The target is SdhE, an FAD assembly factor from a gammaproteobacterium. The site considered here spans helical surfaces and an adjoining loop, and the binder is an antibody Fv.

Target sequence: MQISKIKWRCRKGLRELDILLTYFVETEYDNLSYKEKDLFLELIDFDSQELFNILLGKEICDQKFLNLIKVIKKVYKLKLNE

Starting design: VH: EVQLEQSGAELMKPGASVKISCKATGYDIDDSAIEWIKQRPGHSLEWIGEIDALFGTAYYNEKVKGKVTFTADASSNTAYMQLSSLTSEDSAVYYCARWYQGESYWGQGTTLTVSS VL: DIELTQSPATLSVTPGDSVSLSCRASQSVSNKLHWYQQKSHESPRLLIKYASTLASGIPSRFSGSGSGTDFTLSINSVETEDFGVYFCQQAGSLPYTFGGGTKLDIK

In silico complex, binder last:
């Protein structure tokens, strides 16, 4: 799938979420395994508020996403320190 | 283990300000939001709001707007709630709490007494 | 704000009785309704999450049901350690809100 289509899907309508997802796609998506890429694409299809709550730890998500969520947050924290 | 440890009881005069701390151990405070809850004697629990250290955003219940300020310090793994212009209506036990992956963790509570 | 109305306000029971506590929301919260127990001078303790899922370490005599606006906490064969105040809390819409509580007394 083209990176531009993935970035368009990352426009969830919540500013902080959009920045976090877009940065991850621009910097780390291509480094993901085939399986991790499929998980990422499934994750960004969640409703915007639901995904935001999952990132904040408020919503339970399928355990298969937990490692990917951790990496997404770590990449974002590194961006903040730039 | 995950624990939230709050600062000790406070006795304050009307008009003063106070800052209550909530130190997390066993996890990083930017992994989930820290919520603040008020309970006056004989009353129910009142959700005051929350702070998210990952995105740097705070949500305040409209009822406490202008009364309360949340901050968080990732380096000390501590969240703070400051109450200003204290009145007797602010006398309560204040809890910090964390919700993560269907688990709920609460601090021990901080008793604030505002008396003239 | 979503109001949560708990009933009854106080419930007096004998150990071994089975009881149900009601929580009614002023508008739908889907399944985003949690139940807490608070004993005297203690922090609240999570009992039921997402309307019906038992929290970690909670005895199976506790159960929850409902969705939308009408929720029930049930205690099968009440034990002496169960006395205290029970609160429902909604997390479906900001600001989150708590019910007024039901006090469970031993008769």
């Amino acid at each position: 799938m083209q990176i531009s289509k993935i970035k368009w899907r990352c426009r969830k309508g919540l500013r902080e979420l959009d920045i976090l997802l877009t940065y991850f796609v621009e910097t780390e998506y291509d480094n993901l395994s085939y399986k991790e890429k499929d998980l990422f694409l499934e994750l960004i299809d969640f409703d915007s508020q639901e995904l935001f709550n999952i990132l904040l730890g408020k919503e339970i998500c399928d355990q298969k996403f937990l490692n990917l969520i951790k990496v997404i947050k770590k990449v974002y924290k590194l961006k903040l320190n730039e | 283990e995950v624990q939230l440890e709050q600062s000790g009881a406070e006795l304050m005069k009307p008009g003063a300000s106070v800052k209550i701390s909530c130190k997390a151990t066993g996890y990083d405070i930017d992994d989930s939001a820290i919520e603040w809850i008020k309970q006056r004697p004989g009353h129910s629990l009142e959700w005051i709001g929350e702070i998210d250290a990952l995105f740097g955003t705070a949500y305040y219940n409209e009822k406490v707007k202008g009364k309360v300020t949340f901050t968080a310090d990732a380096s000390s793994n501590t969240a703070y709630m400051q109450l200003s212009s204290l009145t007797s209506e602010d006398s309560a036990v204040y809890y910090c709490a964390r919700w993560y992956q269907g688990e709920s963790y609460w601090g021990q509570g901080t008793t604030l007494t505002v008396s003239s | 704000d979503i109001e949560l109305t708990q009933s009854p306000a106080t419930l007096s029971v004998t150990p071994g009785d089975s009881v149900s506590l009601s929580c009614r929301a002023s508008q739908s919260v889907s399944n985003k309704l949690h139940w807490y127990q608070q004993k005297s001078h203690e922090s609240p303790r999570l009992l039921i999450k997402y309307a019906s899922t038992l929290a970690s370490g909670i005895p199976s005599r506790f159960s929850g049901s409902g969705s939308g606006t009408d929720f029930t906490l049930s205690i099968n064969s009440v034990e002496t350690e169960d006395f205290g105040v029970y609160f429902c809390q909604q997390a479906g819409s900001l600001p989150y809100t708590f019910g007024g509580g039901t006090k469970l007394d031993i008769k």

All structures and binding outcomes are computed, with no experiment behind them. Numbering is sequential along each chain. Each variant is built on the best design so far, called the parent, and its edits are dropped unless stated otherwise.

The first variant pairs heavy-chain Phe55Leu and Tyr59Phe. Phe55 nestles among target Glu16, Leu20, Phe52, Leu56 and Tyr76, while Tyr59 has no steady contact. Predicted binding is worse than the parent's. No reliable complex emerges, and the lost Phe55 ring is the likelier cause.

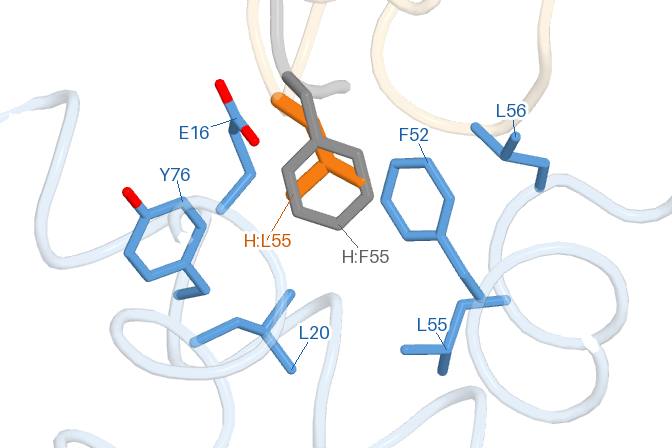
Heavy-chain Phe55Leu, with the old side chain gray, the new one orange, and target residues including Phe52 and Tyr76 blue. The close-ups each come from a single predicted structure, whose polar contacts are dashed; the text counts only contacts that most of the models share.

Heavy-chain Glu50Asp and Thr57Ile alter a salt bridge to target Lys58 and a glancing contact with target Glu16, respectively. With both edits, the binder is predicted to bind as before. The shorter acid keeps the bridge and Ile57 rests against target Glu16 and Phe52, without net benefit.

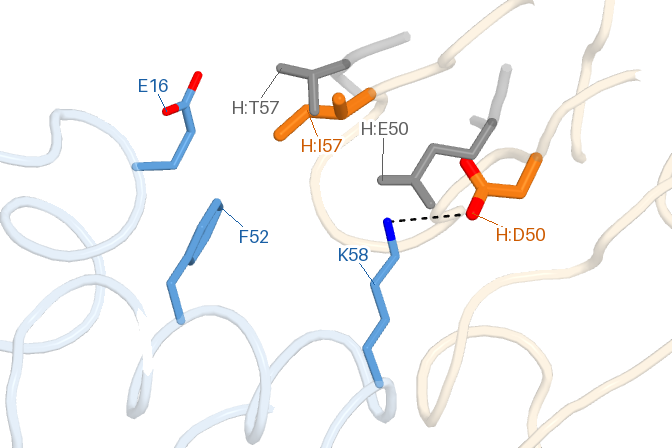
Heavy-chain Thr57Ile and Glu50Asp with target Glu16, Phe52 and Lys58.

Heavy-chain Ala33Ser comes with Glu50Leu. Ala33 shares a backbone hydrogen bond with target Leu56, and Glu50 pairs with target Lys58. This variant should bind less avidly than the parent. Its placement is uncertain, but leucine cannot balance the lysine's charge, a plausible cost.

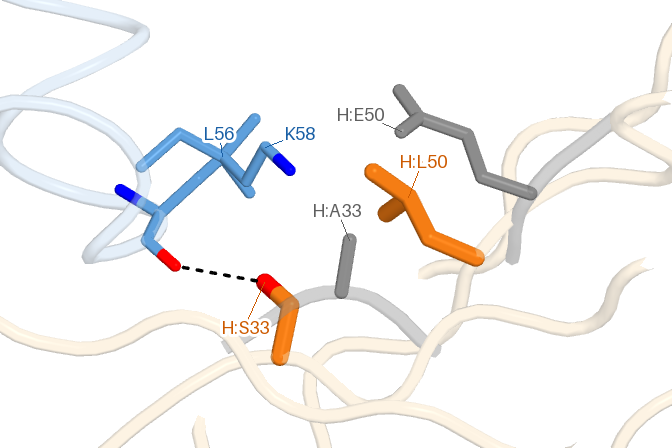
Heavy-chain Ala33Ser and Glu50Leu with target Leu56 and Lys58.

Heavy-chain Thr57Arg and light-chain Lys49Leu replace residues that graze target Glu16 and Ile60, respectively. Predicted binding is better, and this variant becomes the parent. Arg57 lies against target Glu16 and Phe52, and heavy-chain Gln101 gains a hydrogen bond to the backbone of target Glu59. Leu49, in the framework, remains peripheral. Positive charge beside the target's Glu16 probably helps, though neither edit is tested alone.

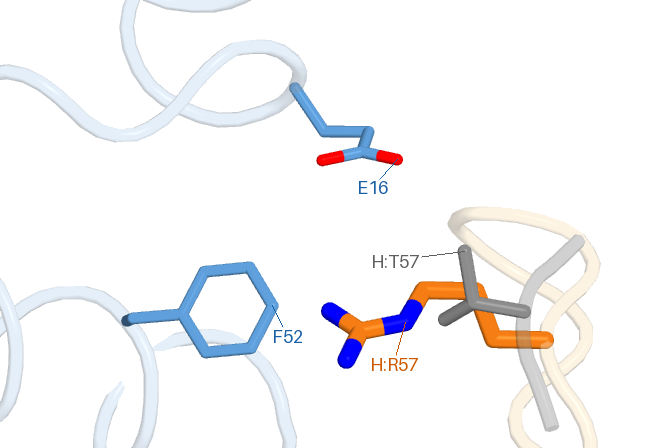
Heavy-chain Thr57Arg with target Glu16 and Phe52.

Next come heavy-chain Ser32Asp and Phe55Thr. Ser32 brushes target Leu56 and Gly57, and Phe55 occupies its largely hydrophobic patch. The binder is now expected to bind far more loosely. No convincing pose is found. Small, polar threonine may cover the patch poorly, and the added charge could also hurt.

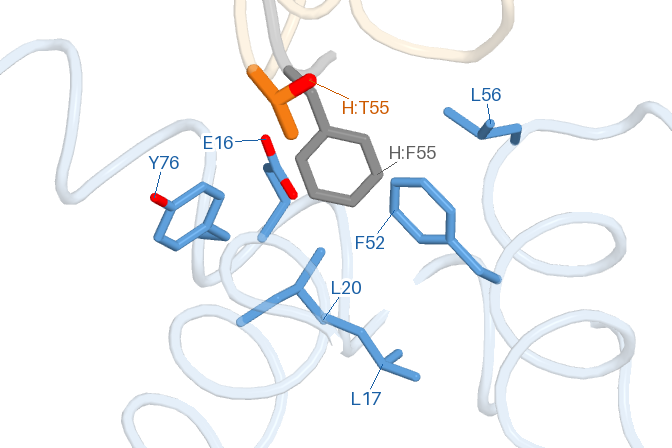
Heavy-chain Phe55Thr with target Leu20, Phe52, Leu56 and Tyr76.

Heavy-chain Phe55Val changes the same ring, alongside heavy-chain Gln101His. Gln101 hydrogen-bonds to the target backbone at Glu59 and Cys61 and leans on target Leu66. This variant should bind far less avidly than the parent. Its pose is unresolved, but valine offers less surface, and histidine may miss the bonds that flexible glutamine reaches.

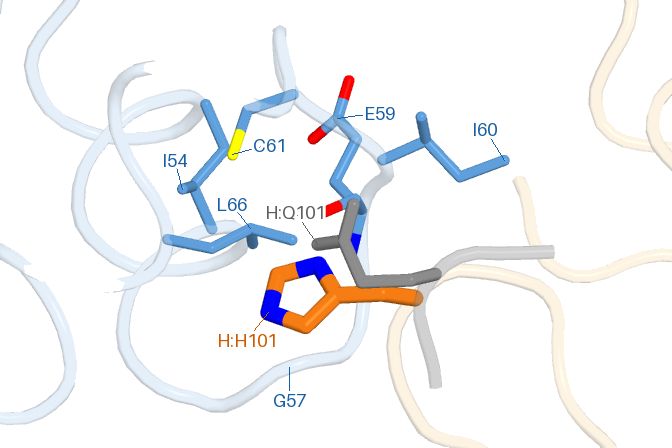
Heavy-chain Gln101His with target Glu59, Cys61 and Leu66.

Heavy-chain Asp30Thr replaces an acid that lies against target Lys77 and forms a salt bridge with it. Predicted binding is on par with the parent's. Thr30 hydrogen-bonds to that lysine while heavy-chain Asp28 picks up a salt bridge, so neighbouring acids seem able to cover for one another.

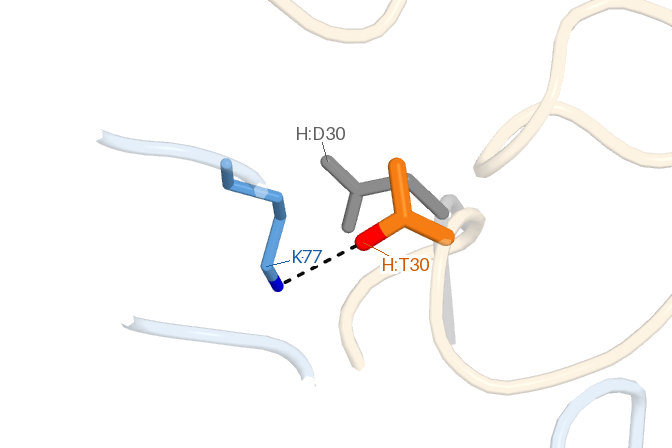
Heavy-chain Asp30Thr with target Lys77.

Heavy-chain Asp31Leu is combined with Gln101Phe. Asp31 makes a backbone hydrogen bond to target Lys73 and a salt bridge to target Lys77, while Gln101 holds the target loop's backbone. Modelled binding becomes far looser. The complex is poorly defined, perhaps because both edits strip away polar groups that had partners.

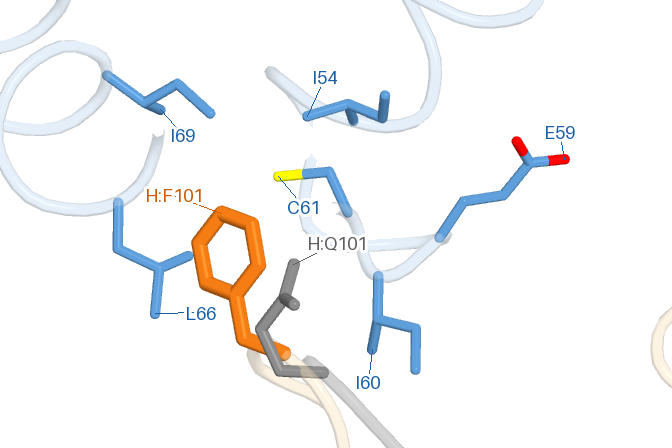
Heavy-chain Gln101Phe with target Glu59, Cys61 and Leu66.

Heavy-chain Phe55Ile changes only the ring in the hydrophobic patch. The binder should bind less avidly than the parent. Of the ring's partners, Ile55 keeps just target Tyr76, and heavy-chain Ala33 and Asp52 lose their contacts with target Leu56. Hydrophobicity alone seems insufficient: the broad ring probably also seats its neighbours.

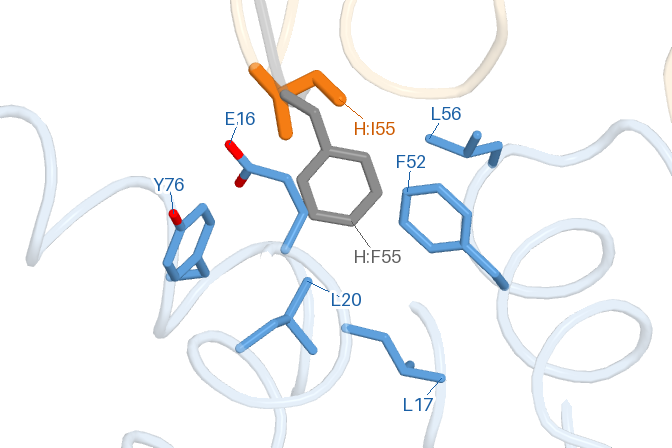
Heavy-chain Phe55Ile with target Leu20, Phe52, Leu56 and Tyr76.

Heavy-chain Ser32Tyr and Glu103Thr follow. Ser32 skims target Leu56 and Gly57, and Glu103 has no consistent contact. Predicted binding is better than the parent's, and both edits carry forward. Tyr32 presses against those same target residues, while Thr103 stays unengaged.

Elsewhere in the heavy chain, Asp28 bridges to target Lys77, Ala33 meets target Lys58 and Gln101 meets target Ile60. In exchange, Asp30 loses its packing against target Lys77, and Trp99 its hold on target Lys58. Tyrosine filling spare space is a reasonable explanation, though Glu103Thr may contribute.

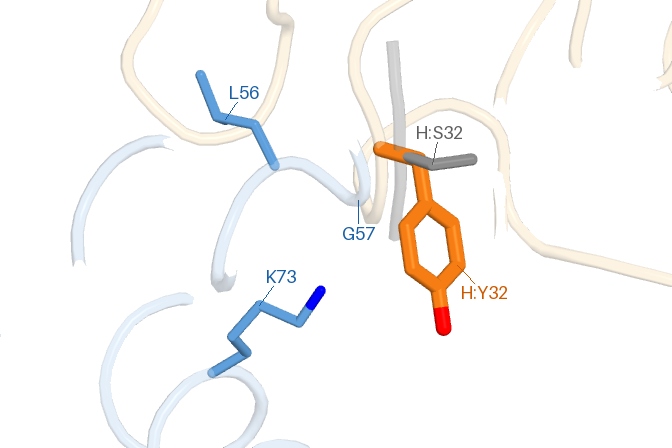
Heavy-chain Ser32Tyr with target Leu56, Gly57 and Lys73.

Heavy-chain Trp99Met replaces a ring that now only grazes target Gly57 and Lys58. With this edit, the binder is predicted to bind more loosely. Methionine makes the same faint contacts, so they do not explain the result. Tryptophan may support the antibody's own loops.

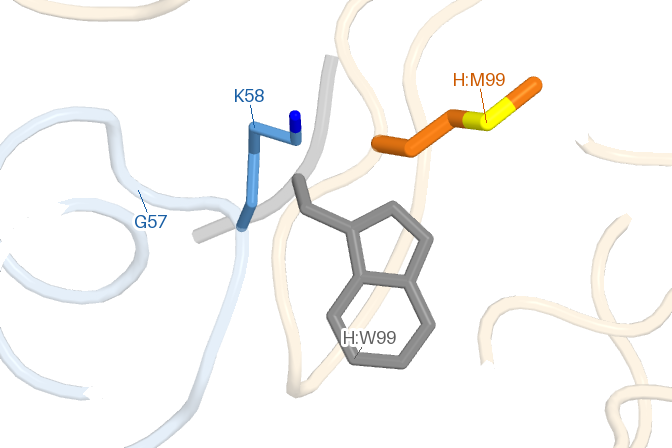
Heavy-chain Trp99Met with target Gly57 and Lys58.

Heavy-chain Leu54Ser alters a residue tucked among target Leu56, Lys73, Tyr76 and Lys77. This variant should bind far less avidly than the parent. No dependable pose remains. Lysine's long carbon stem makes a good hydrophobic surface, and serine is probably too small and polar for these surroundings.

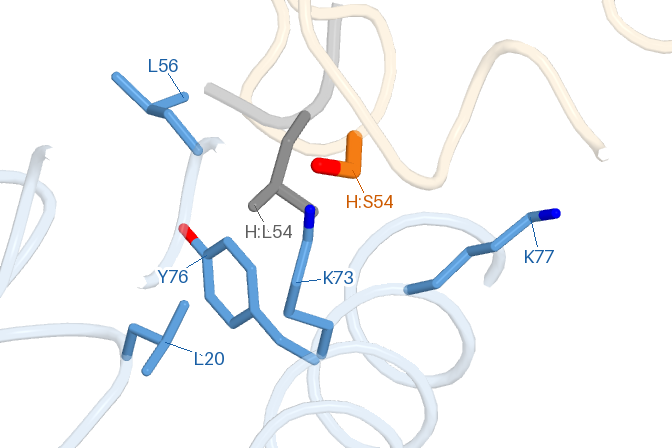
Heavy-chain Leu54Ser with target Leu56, Lys73, Tyr76 and Lys77.

Heavy-chain Gln101Met accompanies light-chain Lys32Tyr. Gln101 contacts target Ile60 and Leu66 and bonds to the backbone of target Cys61, while Lys32 forms a salt bridge with target Glu59. Predicted binding is far worse than the parent's. The new contacts are uncertain, and losing the amide, the charge or both could be responsible.

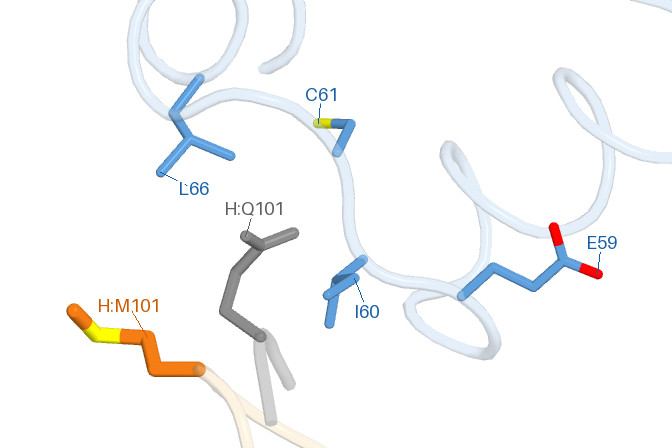
Heavy-chain Gln101Met, overlaid on the parent's pose, with target Glu59, Ile60, Cys61 and Leu66.

Heavy-chain Asp28Ile is paired with light-chain Tyr96Ile. Asp28 bridges to target Lys77, and Tyr96 both touches and hydrogen-bonds to target Lys58. The binder is predicted to bind as before. Ile28 scarcely reaches its lysine and Ile96 has no steady contact. Both lysines have other partners, which may cushion the loss.

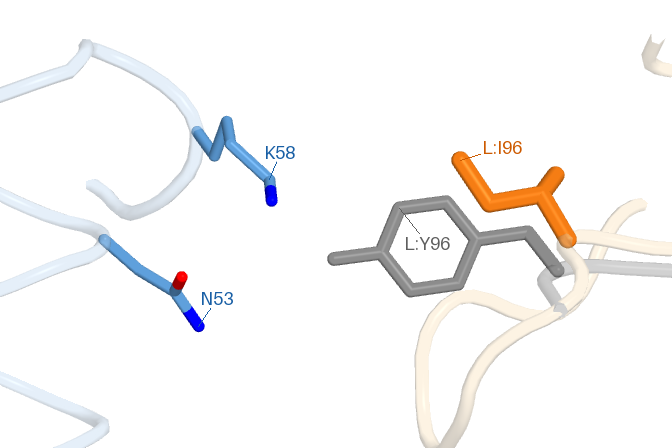
Light-chain Tyr96Ile with target Asn53 and Lys58.

Heavy-chain Leu54Glu revisits the leucine among target Leu56, Lys73, Tyr76 and Lys77. This variant should bind far less avidly than the parent. It cannot be placed with confidence. Although the nearby lysines might seem to invite an acid, this result and the serine one suggest a need for nonpolar packing.

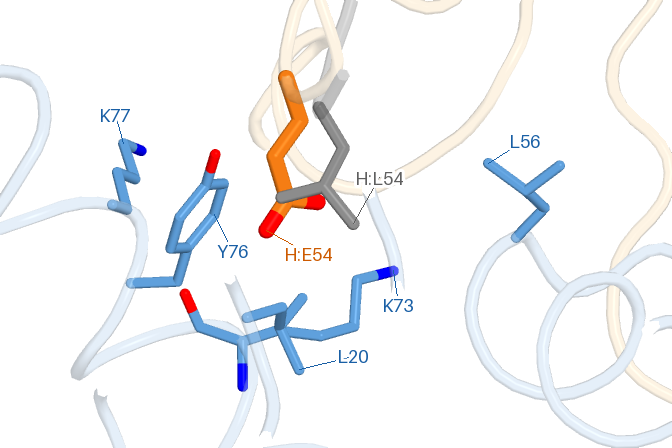
Heavy-chain Leu54Glu with target Leu56, Lys73, Tyr76 and Lys77.

Heavy-chain Asp30Glu comes with light-chain Tyr50Phe. Asp30 forms a salt bridge with target Lys77, while Tyr50 rests on target Ile60 and hydrogen-bonds to its backbone. Predicted binding is worse than the parent's. Glu30 touches the lysine without bridging, Phe50 meets target Glu59 and Ile60 without the hydrogen bond, and heavy-chain Ala33 loses its packing against target Lys58. This pair alone cannot show which loss matters.

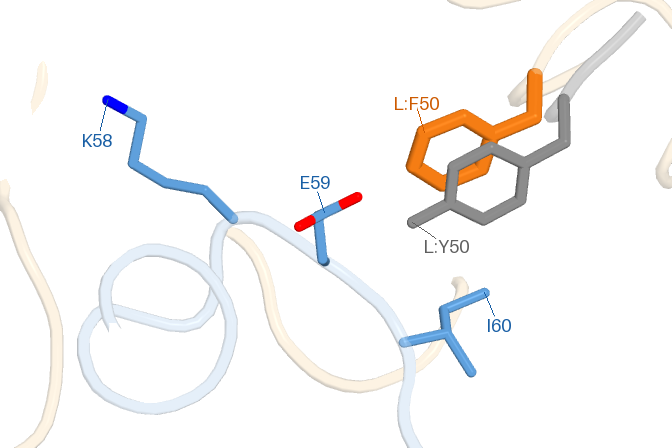
Light-chain Tyr50Phe with target Lys58, Glu59 and Ile60.

Heavy-chain Asp30Ser replaces the same partner of target Lys77. The binder is expected to bind as before. Serine hydrogen-bonds to the lysine, as threonine did, again suggesting that this salt bridge is dispensable.

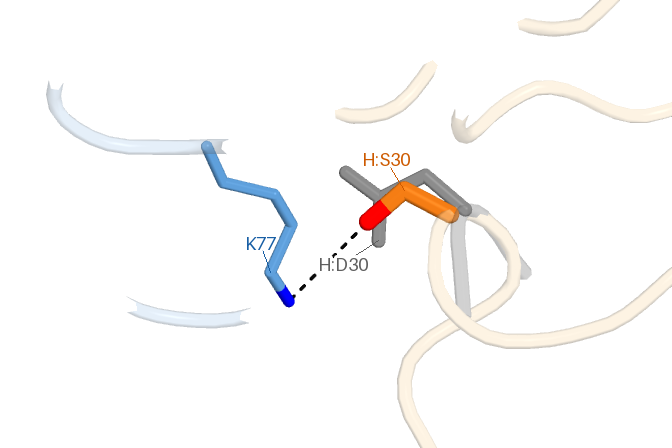
Heavy-chain Asp30Ser with target Lys77.

Heavy-chain Asp30Glu, on its own, lengthens the acid that pairs with target Lys77. This variant should bind more avidly than the parent, and it is adopted. Glu30 hardly reaches the lysine, so its contacts leave the gain unexplained. The result does implicate light-chain Tyr50Phe in the earlier paired setback, probably through the missing hydroxyl.

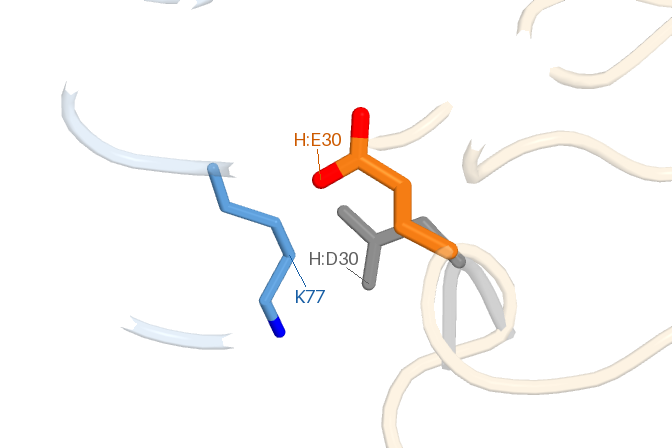
Heavy-chain Asp30Glu with target Lys77.

The best design overall carries heavy-chain Asp30Glu, Ser32Tyr, Thr57Arg and Glu103Thr, plus light-chain Lys49Leu. Its predicted binding is far better than the starting design's, with moderate confidence in the modelled interface.

Final design: VH: EVQLEQSGAELMKPGASVKISCKATGYDIEDYAIEWIKQRPGHSLEWIGEIDALFGRAYYNEKVKGKVTFTADASSNTAYMQLSSLTSEDSAVYYCARWYQGTSYWGQGTTLTVSS VL: DIELTQSPATLSVTPGDSVSLSCRASQSVSNKLHWYQQKSHESPRLLILYASTLASGIPSRFSGSGSGTDFTLSINSVETEDFGVYFCQQAGSLPYTFGGGTKLDIK

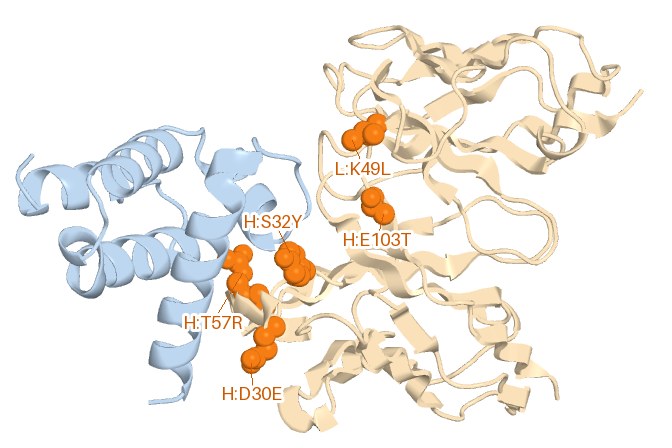
The final complex, with the target pale blue, the binder pale orange and side chains that differ from the start as orange spheres.

Against this target, the predictions favor a hydrophobic core of heavy-chain Leu54 and Phe55, set against target Leu56 and Tyr76. They disfavor polar or charged replacements for the leucine and smaller, nonaromatic replacements for the phenylalanine. Beside this core, they favor heavy-chain Tyr32 over target Leu56 and Gly57, and heavy-chain Arg57, which forms a salt bridge with target Glu16 in the final model, although each arrived with a second edit.

Along the target loop, the predictions favor polar partners: heavy-chain Gln101 and light-chain Tyr50 for its backbone, an acid at heavy-chain position 50 for target Lys58, and light-chain Lys32 for target Glu59. The evidence comes from paired edits, but argues against removing these groups. Heavy-chain Trp99 is also worth keeping despite its faint contact. There is more freedom at light-chain position 96 and heavy-chain positions 28 and 30, with glutamate the preferred residue of those tried at 30.